# Designing a minibinder against Gp37

The binding site on Gp37, a protein from Enterobacterales, poses a problem of mixed chemistry. Its strands and neighbouring loops present aromatic and aliphatic side chains, interspersed with polar groups and flanked by arginines. A helix lying across this surface has to cover the oily parts while accommodating groups that would otherwise hydrogen bond to water.

Target sequence: MAMSITIDILDGILNRLKEVHGRELAIEYFPEQPANYRLNHPVGAVLISYSRSSFATNEAIDSTWMNREMTIPLTLMFRQLHGKAGVIAYLDKLRLTLTGWIPPHCDVSLKPVSESFLAQNAGVWQYALDFTTKTNQIQADMGISPHLAYEDIP

Starting 68-residue minibinder: NEKELDAARIAKMRAIFIFMYTIGVLTDEAKEAGEEEAKEILEEMKEQLEKFKEKMKEIMEMMKEAMQ

This is the structural model for those sequences.
């Protein structure tokens, strides 16, 4: 029983990454308690977070639906910078895995918007890889809306 | 600008994570270290604190610019 569309979308991304890369990398949600997080994987980890949505409505008279653009930051924690097991190679692989893939409840595939170096600390290379997606949520379709009729009353 | 504010918020989240992660790892290492090694780890923790302060200052300036 799904309790949240946002959770379903994030779970979809997590599961997609686990399916493709889970044997090679740790795939996890961003930790709720960062001070307790430790990179235990010998290659690296992908930490999935949700930072923001923006909302816009279609102004069609007969129905209301919302364009929601979600921002999904990935934080990459890797032991190597270079080579086939390094973060540079996995930035390319992760971008390929998610670009063009449509998460649950979304009508638009994930699109990369930026990637950048963050830090190298305690023997771990840390990179950002950020995506957006859009979901076109139609307000529950009830056919003729009685609320539109009330808006016409002078 | 809303895109710039969002970028600053993400940068803040990551800066806090990176700092807390790094300090946590260094703290664990210090607990297992001898006296001389522990002193070196403490100096690294101080350096990380200064890097974090500078990064937060930078992010706060980004937020101010984005809110105009």
């Amino acid at each position: 029983m799904a309790m949240s569309i946002t959770i379903d979308i994030l779970d979809g991304i997590l599961n997609r990454l686990k399916e493709v890369h889970g044997r090679e990398l740790a795939i996890e949600y961003f930790p709720e308690q960062p001070a307790n997080y430790r990179l235990n994987h010998p290659v690296g980890a992908v930490l999935i977070s949700y930072s923001r949505s923006s909302f816009a409505t279609n102004e069609a008279i007969d129905s209301t639906w919302m364009n929601r653009e979600m921002t999904i930051p990935l934080t990459l924690m890797f032991r190597q910078l270079h080579g086939k097991a390094g973060v540079i190679a996995y930035l390319d692989k992760l971008r390929l895995t998610l670009t063009g893939w449509i998460p649950p409840h979304c009508d638009v595939s994930l699109k990369p918007v930026s990637e950048s170096f963050l830090a190298q600390n305690a023997g771990v290379w840390q990179y950002a890889l950020d995506f957006t997606t859009k979901t076109n949520q139609i307000q529950a379709d009830m056919g003729i809306s009685p609320h539109l009729a009330y808006e016409d009353i002078p | 600008n809303e895109k710039e504010l969002d970028a600053a918020r993400i940068a803040k989240m990551r800066a806090i994570f990176i700092f807390m992660y790094t300090i946590g790892v260094l703290t664990d290492e210090a607990k297992e270290a001898g006296e001389e090694e522990a002193k070196e780890i403490l100096e690294e923790m101080k350096e990380q604190l200064e890097k974090f302060k500078e990064k937060m200052k930078e992010i706060m300036e980004m937020m101010k610019e984005a809110m105009q």

All structures and binding effects here are computed, and none of these binders has been made or tested. Each variant is built from the reference, meaning the best design so far, and compared with it. Substitutions always refer to the binder, whose first helix supplies nearly all of the starting interface.

Variant 1. Glu2Lys/Phe17Tyr is a poorer predicted binder. In the reference, Glu2 forms a salt bridge with the target's Arg52, while Lys2 only grazes target Ser54. Phe17 nestles among the target's Phe30, Pro31, Pro34, Tyr37, Leu47 and Met77, but tyrosine retains just Phe30, Pro34 and Met77. The binder's Ile10 and Met13 also lose packing. Either the charge reversal or a hydroxyl in an oily patch could be responsible.

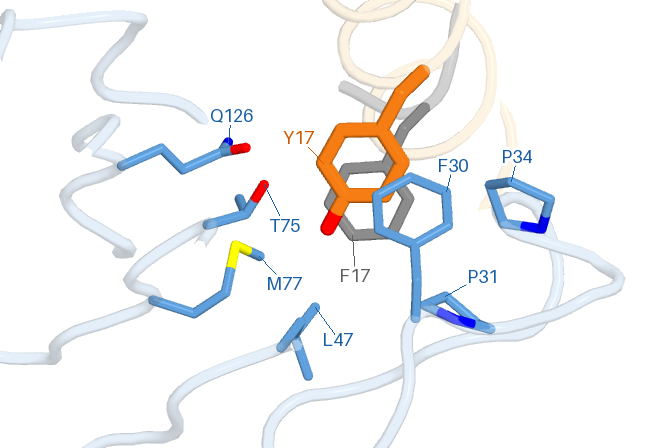
Phe17Tyr near target Phe30, Pro34 and Met77, with the old side chain in gray, the new one in orange and target residues in blue. These views use one predicted model apiece and draw its polar contacts as dashes; the text follows the consensus of the predictions, so the two can differ.

Variant 2. With Asp6Tyr/Arg14Glu/Ile18Gln, predicted binding is far weaker. No reliable bound structure emerges, so only the old contacts offer clues. Asp6 lies against target Arg52, and Ile18 covers target Leu118, Ala119 and Gln126. Arg14 hydrogen bonds to the target's Thr75 and Leu74 backbone and pairs with its Asp130. Glutamate there would face a like charge, while glutamine at 18 would make a hydrophobic contact polar.

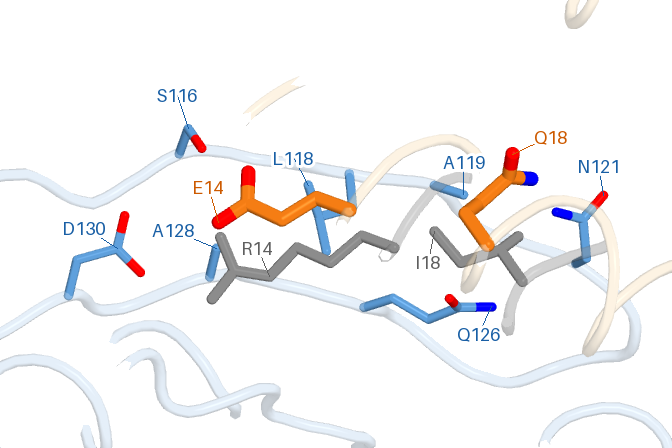
Arg14Glu and Ile18Gln with target Leu118, Gln126 and Asp130.

Variant 3. Arg14Ile/Phe17Val/Ile18Ser ranks much worse, and its placement on the target is uncertain. Isoleucine cannot make the hydrogen bonds of Arg14, valine is much smaller than the Phe17 ring, and serine offers target Leu118 little to pack against. Together they probably strip the middle of the helix of its main anchors.

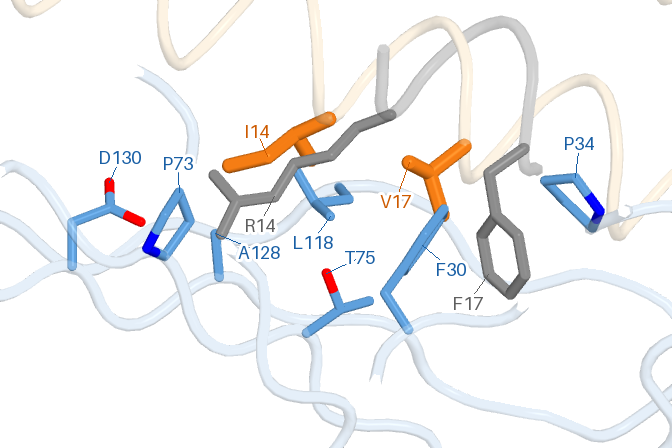
Arg14Ile and Phe17Val with target Phe30, Thr75 and Asp130.

Variant 4. Asp28Leu is predicted to impair binding. Asp28, at the far end of the helix's binding stretch, forms a salt bridge with the target's Arg38, which leucine hardly reaches. The binder's Met20 also slips off target Pro34. Because this is a lone substitution, it gives direct support for keeping the carboxylate.

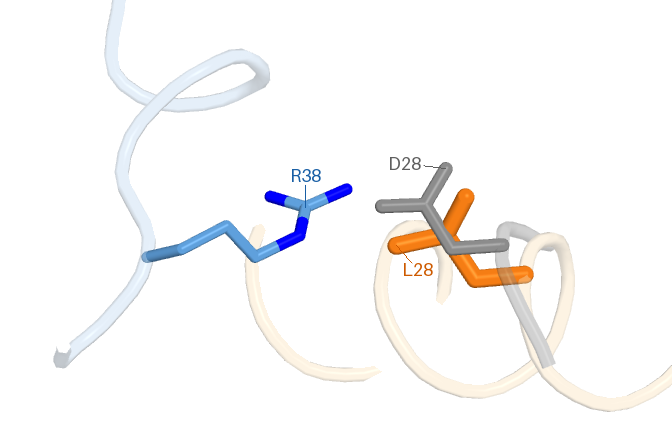
Asp28Leu beside target Arg38.

Variant 5. Glu2Asn/Ile10Asn/Phe17Tyr ranks worse. Asn2 gives up the salt bridge to target Arg52, and Asn10 only brushes the surface where isoleucine packed on target Ser51 and Pro73. Tyr17 again makes fewer contacts than phenylalanine, keeping only target Phe30 and Pro34. Nearby contacts rearrange, with binder Thr22 replacing Gln48 as the hydrogen-bond partner of target Asn121, but this apparently does not cover the losses.

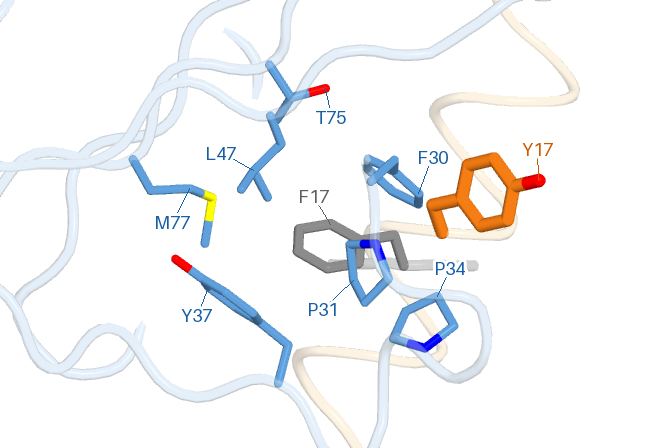
Phe17Tyr among target Phe30, Pro34, Tyr37 and Met77.

Variant 6. Tyr21Trp is a better predicted binder. Tyrosine packs on the target's Tyr37, Arg38 and Met77. Tryptophan lets go of Arg38, keeps the other two and extends to target Asn121, Ala122, Val124 and Gln126, while adding a hydrogen bond to the Tyr37 backbone. The indole seems well suited here, offering a broad face for packing and an NH for a backbone carbonyl. Despite some lost packing at binder positions 17 and 20, this variant becomes the reference.

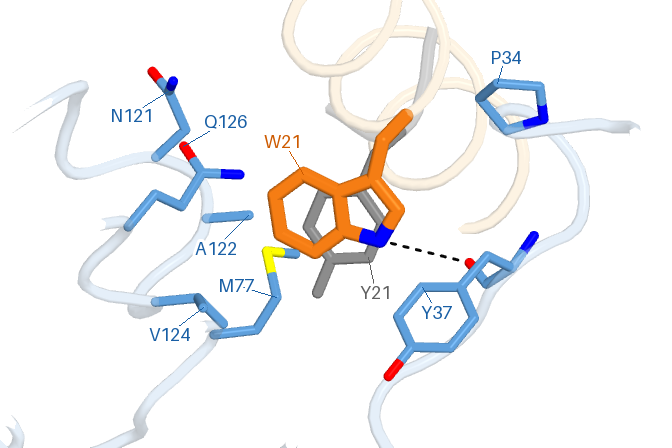
Tyr21Trp with target Tyr37, Met77, Asn121 and Val124.

Variant 7. Predicted binding is weaker for Glu2Val/Arg9Glu/Gln48Tyr. Val2 loses the salt bridge with target Arg52. Replacing Arg9 removes a positive charge near that same arginine, but Glu9 finds no lasting partner. On the binder's second helix, Tyr48 packs on target Asn121 where glutamine made a hydrogen bond. Relieving the repulsion may not be enough to pay for the lost polar contacts.

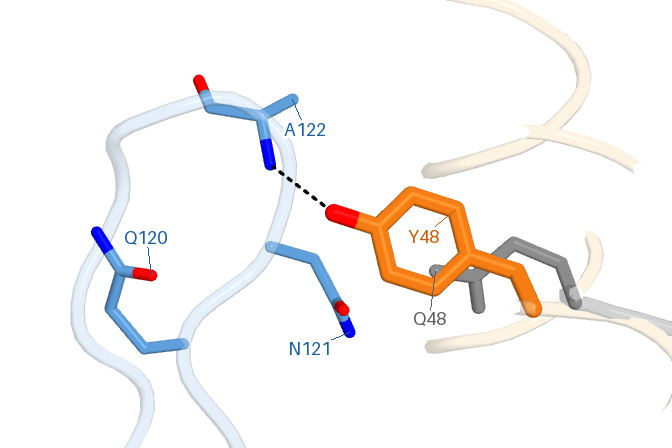
Gln48Tyr beside target Asn121.

Variant 8. Glu2Leu/Arg14Lys/Asp28Thr also ranks worse. Leu2 has no stable contact with the target, and Thr28 makes a hydrogen bond to target Arg38 in place of a salt bridge. Lys14 preserves most of arginine's interactions, including the pairing with target Asp130, but misses target Thr75. Giving up salt bridges at both ends of the site is a plausible cause, though the Thr75 bond may also matter.

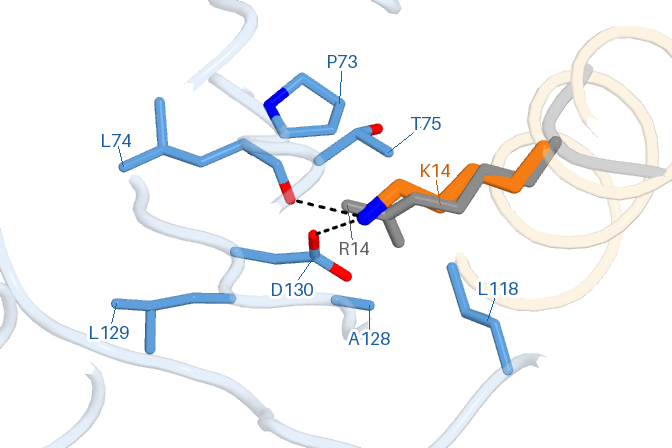
Arg14Lys with target Leu74, Thr75 and Asp130.

Variant 9. Arg9Asp/Met20Glu/Gly24Ala is predicted to improve binding. Asp9 turns a like-charge encounter with target Arg52 into a salt bridge, something Glu9 did not achieve in variant 7. Binder Asp6 trades its own bridge to Arg52 for hydrogen bonds with target Ser51 and Thr71. Glu20 packs on target Pro34 as methionine did. Ala24 loses glycine's backbone hydrogen bond to target Arg38 but rests on target Ala35, and alanine generally stabilizes helices relative to glycine. The individual contributions cannot be separated, and all three substitutions enter the reference.

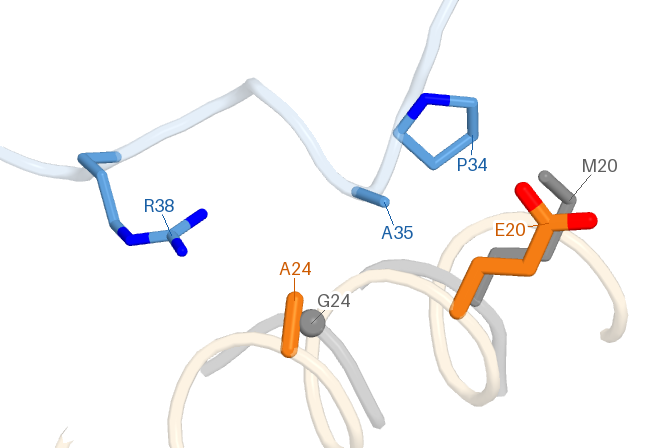
Met20Glu and Gly24Ala with target Pro34, Ala35 and Arg38.

Variant 10. Glu20Met/Trp21Phe/Ala24Val is a much poorer predicted binder. Met20 adds packing on target Ala35, and Val24 shifts from that residue to target Arg38. Phe21 picks up target Leu39 but loses Asn121, Ala122 and the hydrogen bond to the Tyr37 backbone. Binder Asp9 also loses its salt bridge. Removing the indole is a likely contributor, given variant 6, although branched valine may also fit the helix poorly.

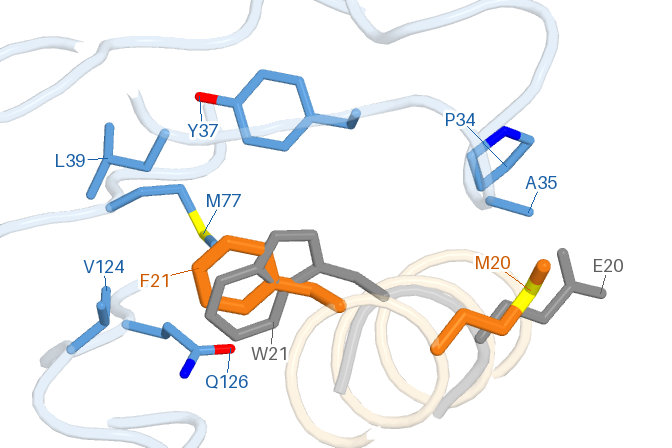
Trp21Phe and Glu20Met with target Pro34, Tyr37 and Met77.

Variant 11. Met13Thr/Phe17Arg/Ile18Asn ranks far worse, with no trustworthy model of the complex. In the reference, Met13 spans the target's Phe30, Ser49 and Pro73, adjoining the surfaces covered by Phe17 and Ile18. Making all three polar or charged probably dismantles the hydrophobic centre of the interface.

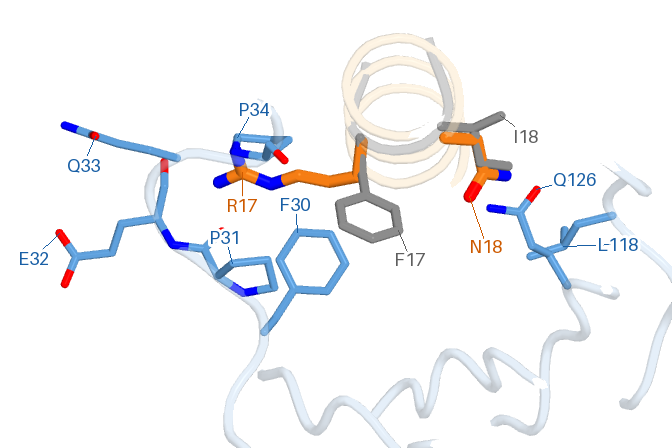
Phe17Arg and Ile18Asn, laid onto the earlier design's pose, near target Phe30, Pro34 and Leu118.

Variant 12. Gln48Phe leaves predicted binding about the same. The ring packs on target Asn121 in place of glutamine's hydrogen bond, and binder Leu26 gains contact with target Ala122. The hydrogen bond therefore looks replaceable, which hints that the substitutions at positions 2 and 9 mattered more in variant 7. The reference keeps Gln48.

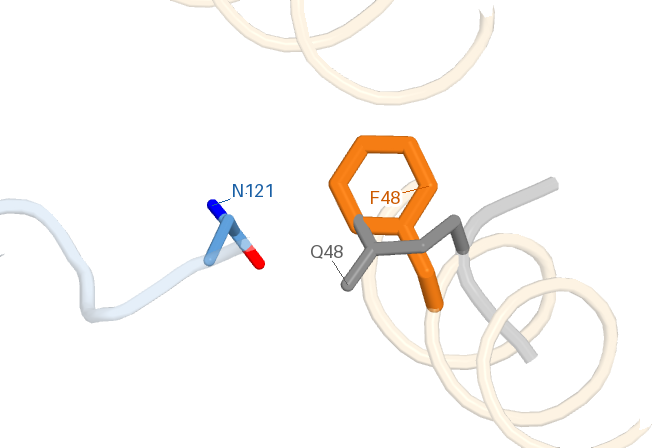
Gln48Phe beside target Asn121.

Variant 13. Leu5Gln/Arg14Asn/Phe17Asn is predicted to impair binding severely, and no convincing binding mode is found. Leu5 makes only glancing contact with target Arg52, whereas Arg14 and Phe17 are both extensively engaged. Asparagine is too short to reproduce all of arginine's contacts, and too small and polar to stand in for the ring around target Phe30 and Met77.

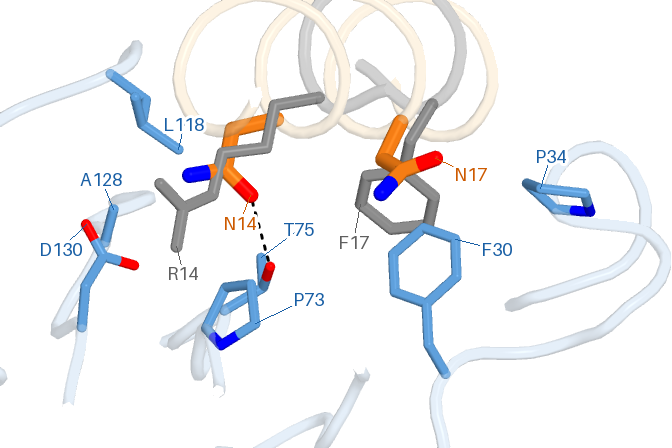
Phe17Asn and Arg14Asn with target Phe30, Thr75 and Asp130.

Variant 14. Arg14Asn/Met63Phe ranks better. Asn14 keeps the hydrogen bond to target Thr75 and the packing on Leu118, but gives up the target's Leu74, Ala128 and Asp130. Binder Ile10 now packs on Asp130, and Glu2 and Asp6 both gain salt bridges to target Arg52, while some contacts with target Ser51 and Ala122 disappear. Position 63, on the second helix, has no steady contact with the target before or after. The contacts do not clearly explain the gain or assign it to either substitution, but tolerance of Asn14 points toward Phe17Asn as the main problem in variant 13. Both substitutions are carried forward.

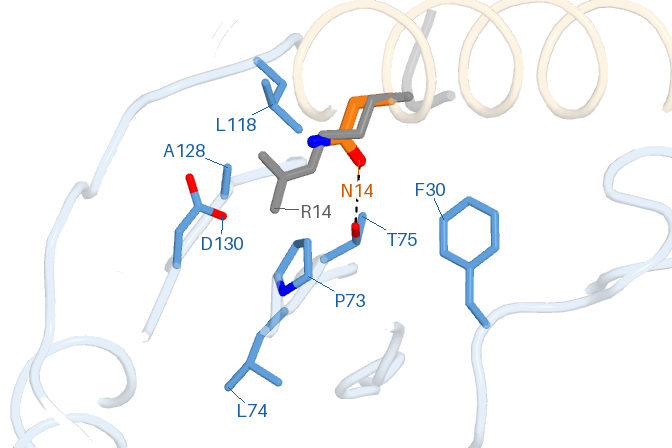
Arg14Asn with target Thr75, Leu118 and Asp130.

Variant 15. For Ile10Thr/Glu20Asp/Val25Ile, predicted binding is weaker. Ile10 packs across the target's Thr71, Pro73 and Asp130, while the smaller threonine reaches only Pro73. Asp20 still touches target Pro34, and Ile25 adds target Ala122 to its contact with Arg38. Reduced coverage at position 10 is the most visible cost, though aspartate is also a poorer helix former than glutamate.

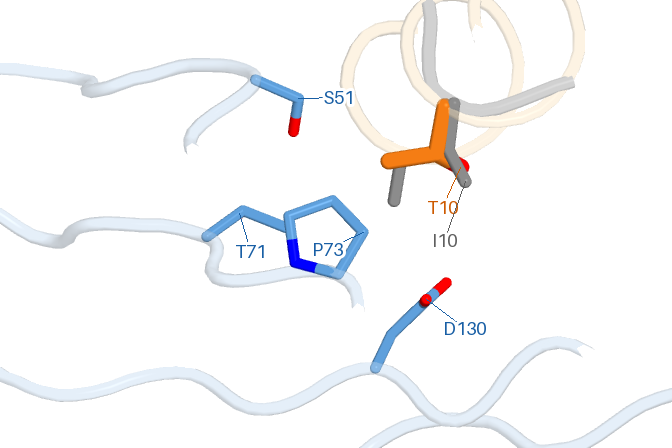
Ile10Thr with target Thr71, Pro73 and Asp130.

Variant 16. Met13Leu/Asn14Leu/Ala24Trp is a far poorer predicted binder, and its position on the target cannot be established with confidence. Leu14 has no side-chain group to hydrogen bond with target Thr75, and Leu13 lacks methionine's slender, flexible shape. Tryptophan may simply be too large for the place where Ala24 meets target Ala35.

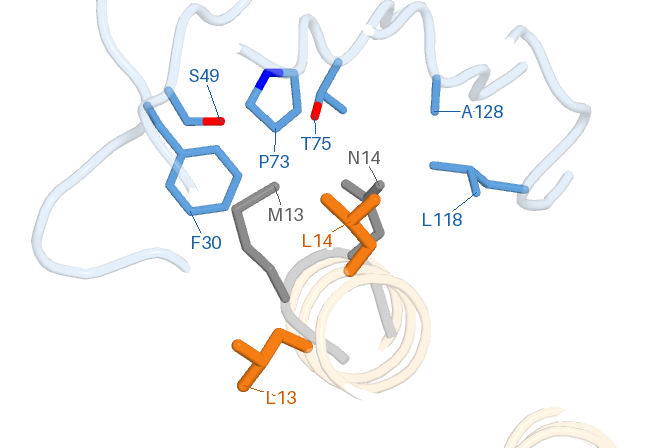
Asn14Leu and Met13Leu with target Phe30, Pro73 and Thr75.

Variant 17. Leu5Arg/Ala24Ser ranks about level with the reference. Ser24 keeps the packing on target Ala35 and adds hydrogen bonds to its backbone and to target Arg38. Arg5 still packs on target Arg52 but brings a like charge close to it, and binder Asp6 loses its hydrogen bond to target Thr71. These effects may cancel, or each may be small. Neither substitution is retained.

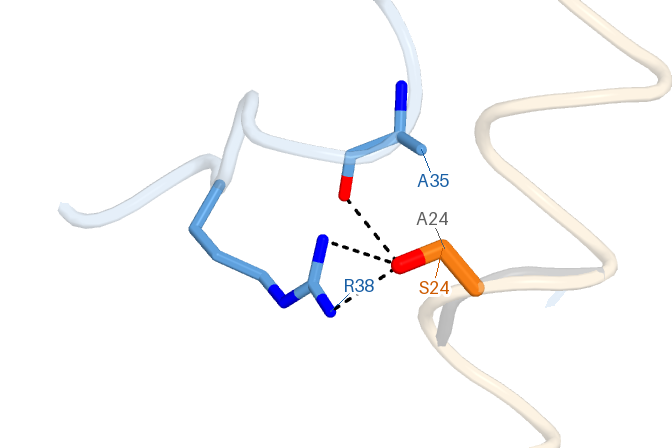
Ala24Ser with target Ala35 and Arg38.

The best design overall is variant 14, which carries Arg9Asp/Arg14Asn/Met20Glu/Tyr21Trp/Gly24Ala/Met63Phe relative to the start. It ranks far better than the starting design, and its interface is predicted with confidence.

Final sequence: NEKELDAADIAKMNAIFIFEWTIAVLTDEAKEAGEEEAKEILEEMKEQLEKFKEKMKEIMEMFKEAMQ

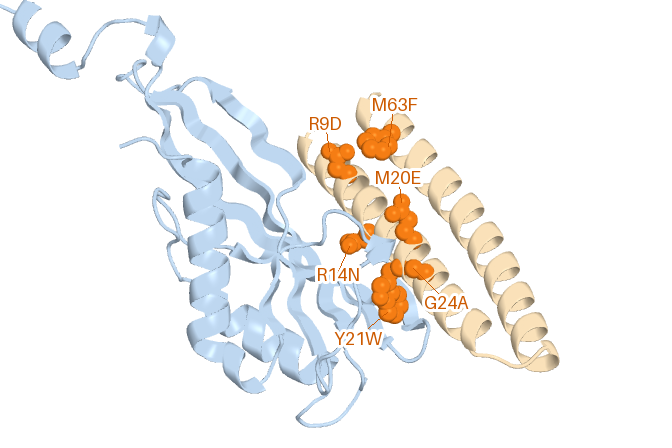
The final complex, with the target in pale blue, the binder in pale orange and side chains that differ from the start as orange spheres.

For this target, the predictions favor a helix with a hydrophobic centre and acidic ends. Binder Phe17 covers the patch around target Phe30 and Met77, while Trp21 adds broad packing and a hydrogen bond to the target's Tyr37 backbone. Ile10, Met13 and Ile18 extend this surface. Every variant that shrinks these side chains or makes them more polar ranks worse, though always with several substitutions at once.

At the ends, the predictions favor binder Glu2, Asp6 and Asp9 around target Arg52, and Asp28 opposite target Arg38. Position 14 appears to want a side chain that can hydrogen bond to target Thr75, with no need for a positive charge. Position 24 suits something small, such as alanine or serine, while position 48 accepts either glutamine or phenylalanine. The changes to avoid are polar groups at 17, a smaller ring at 21, bulk at 24 and removal of the carboxylates that meet the target's arginines.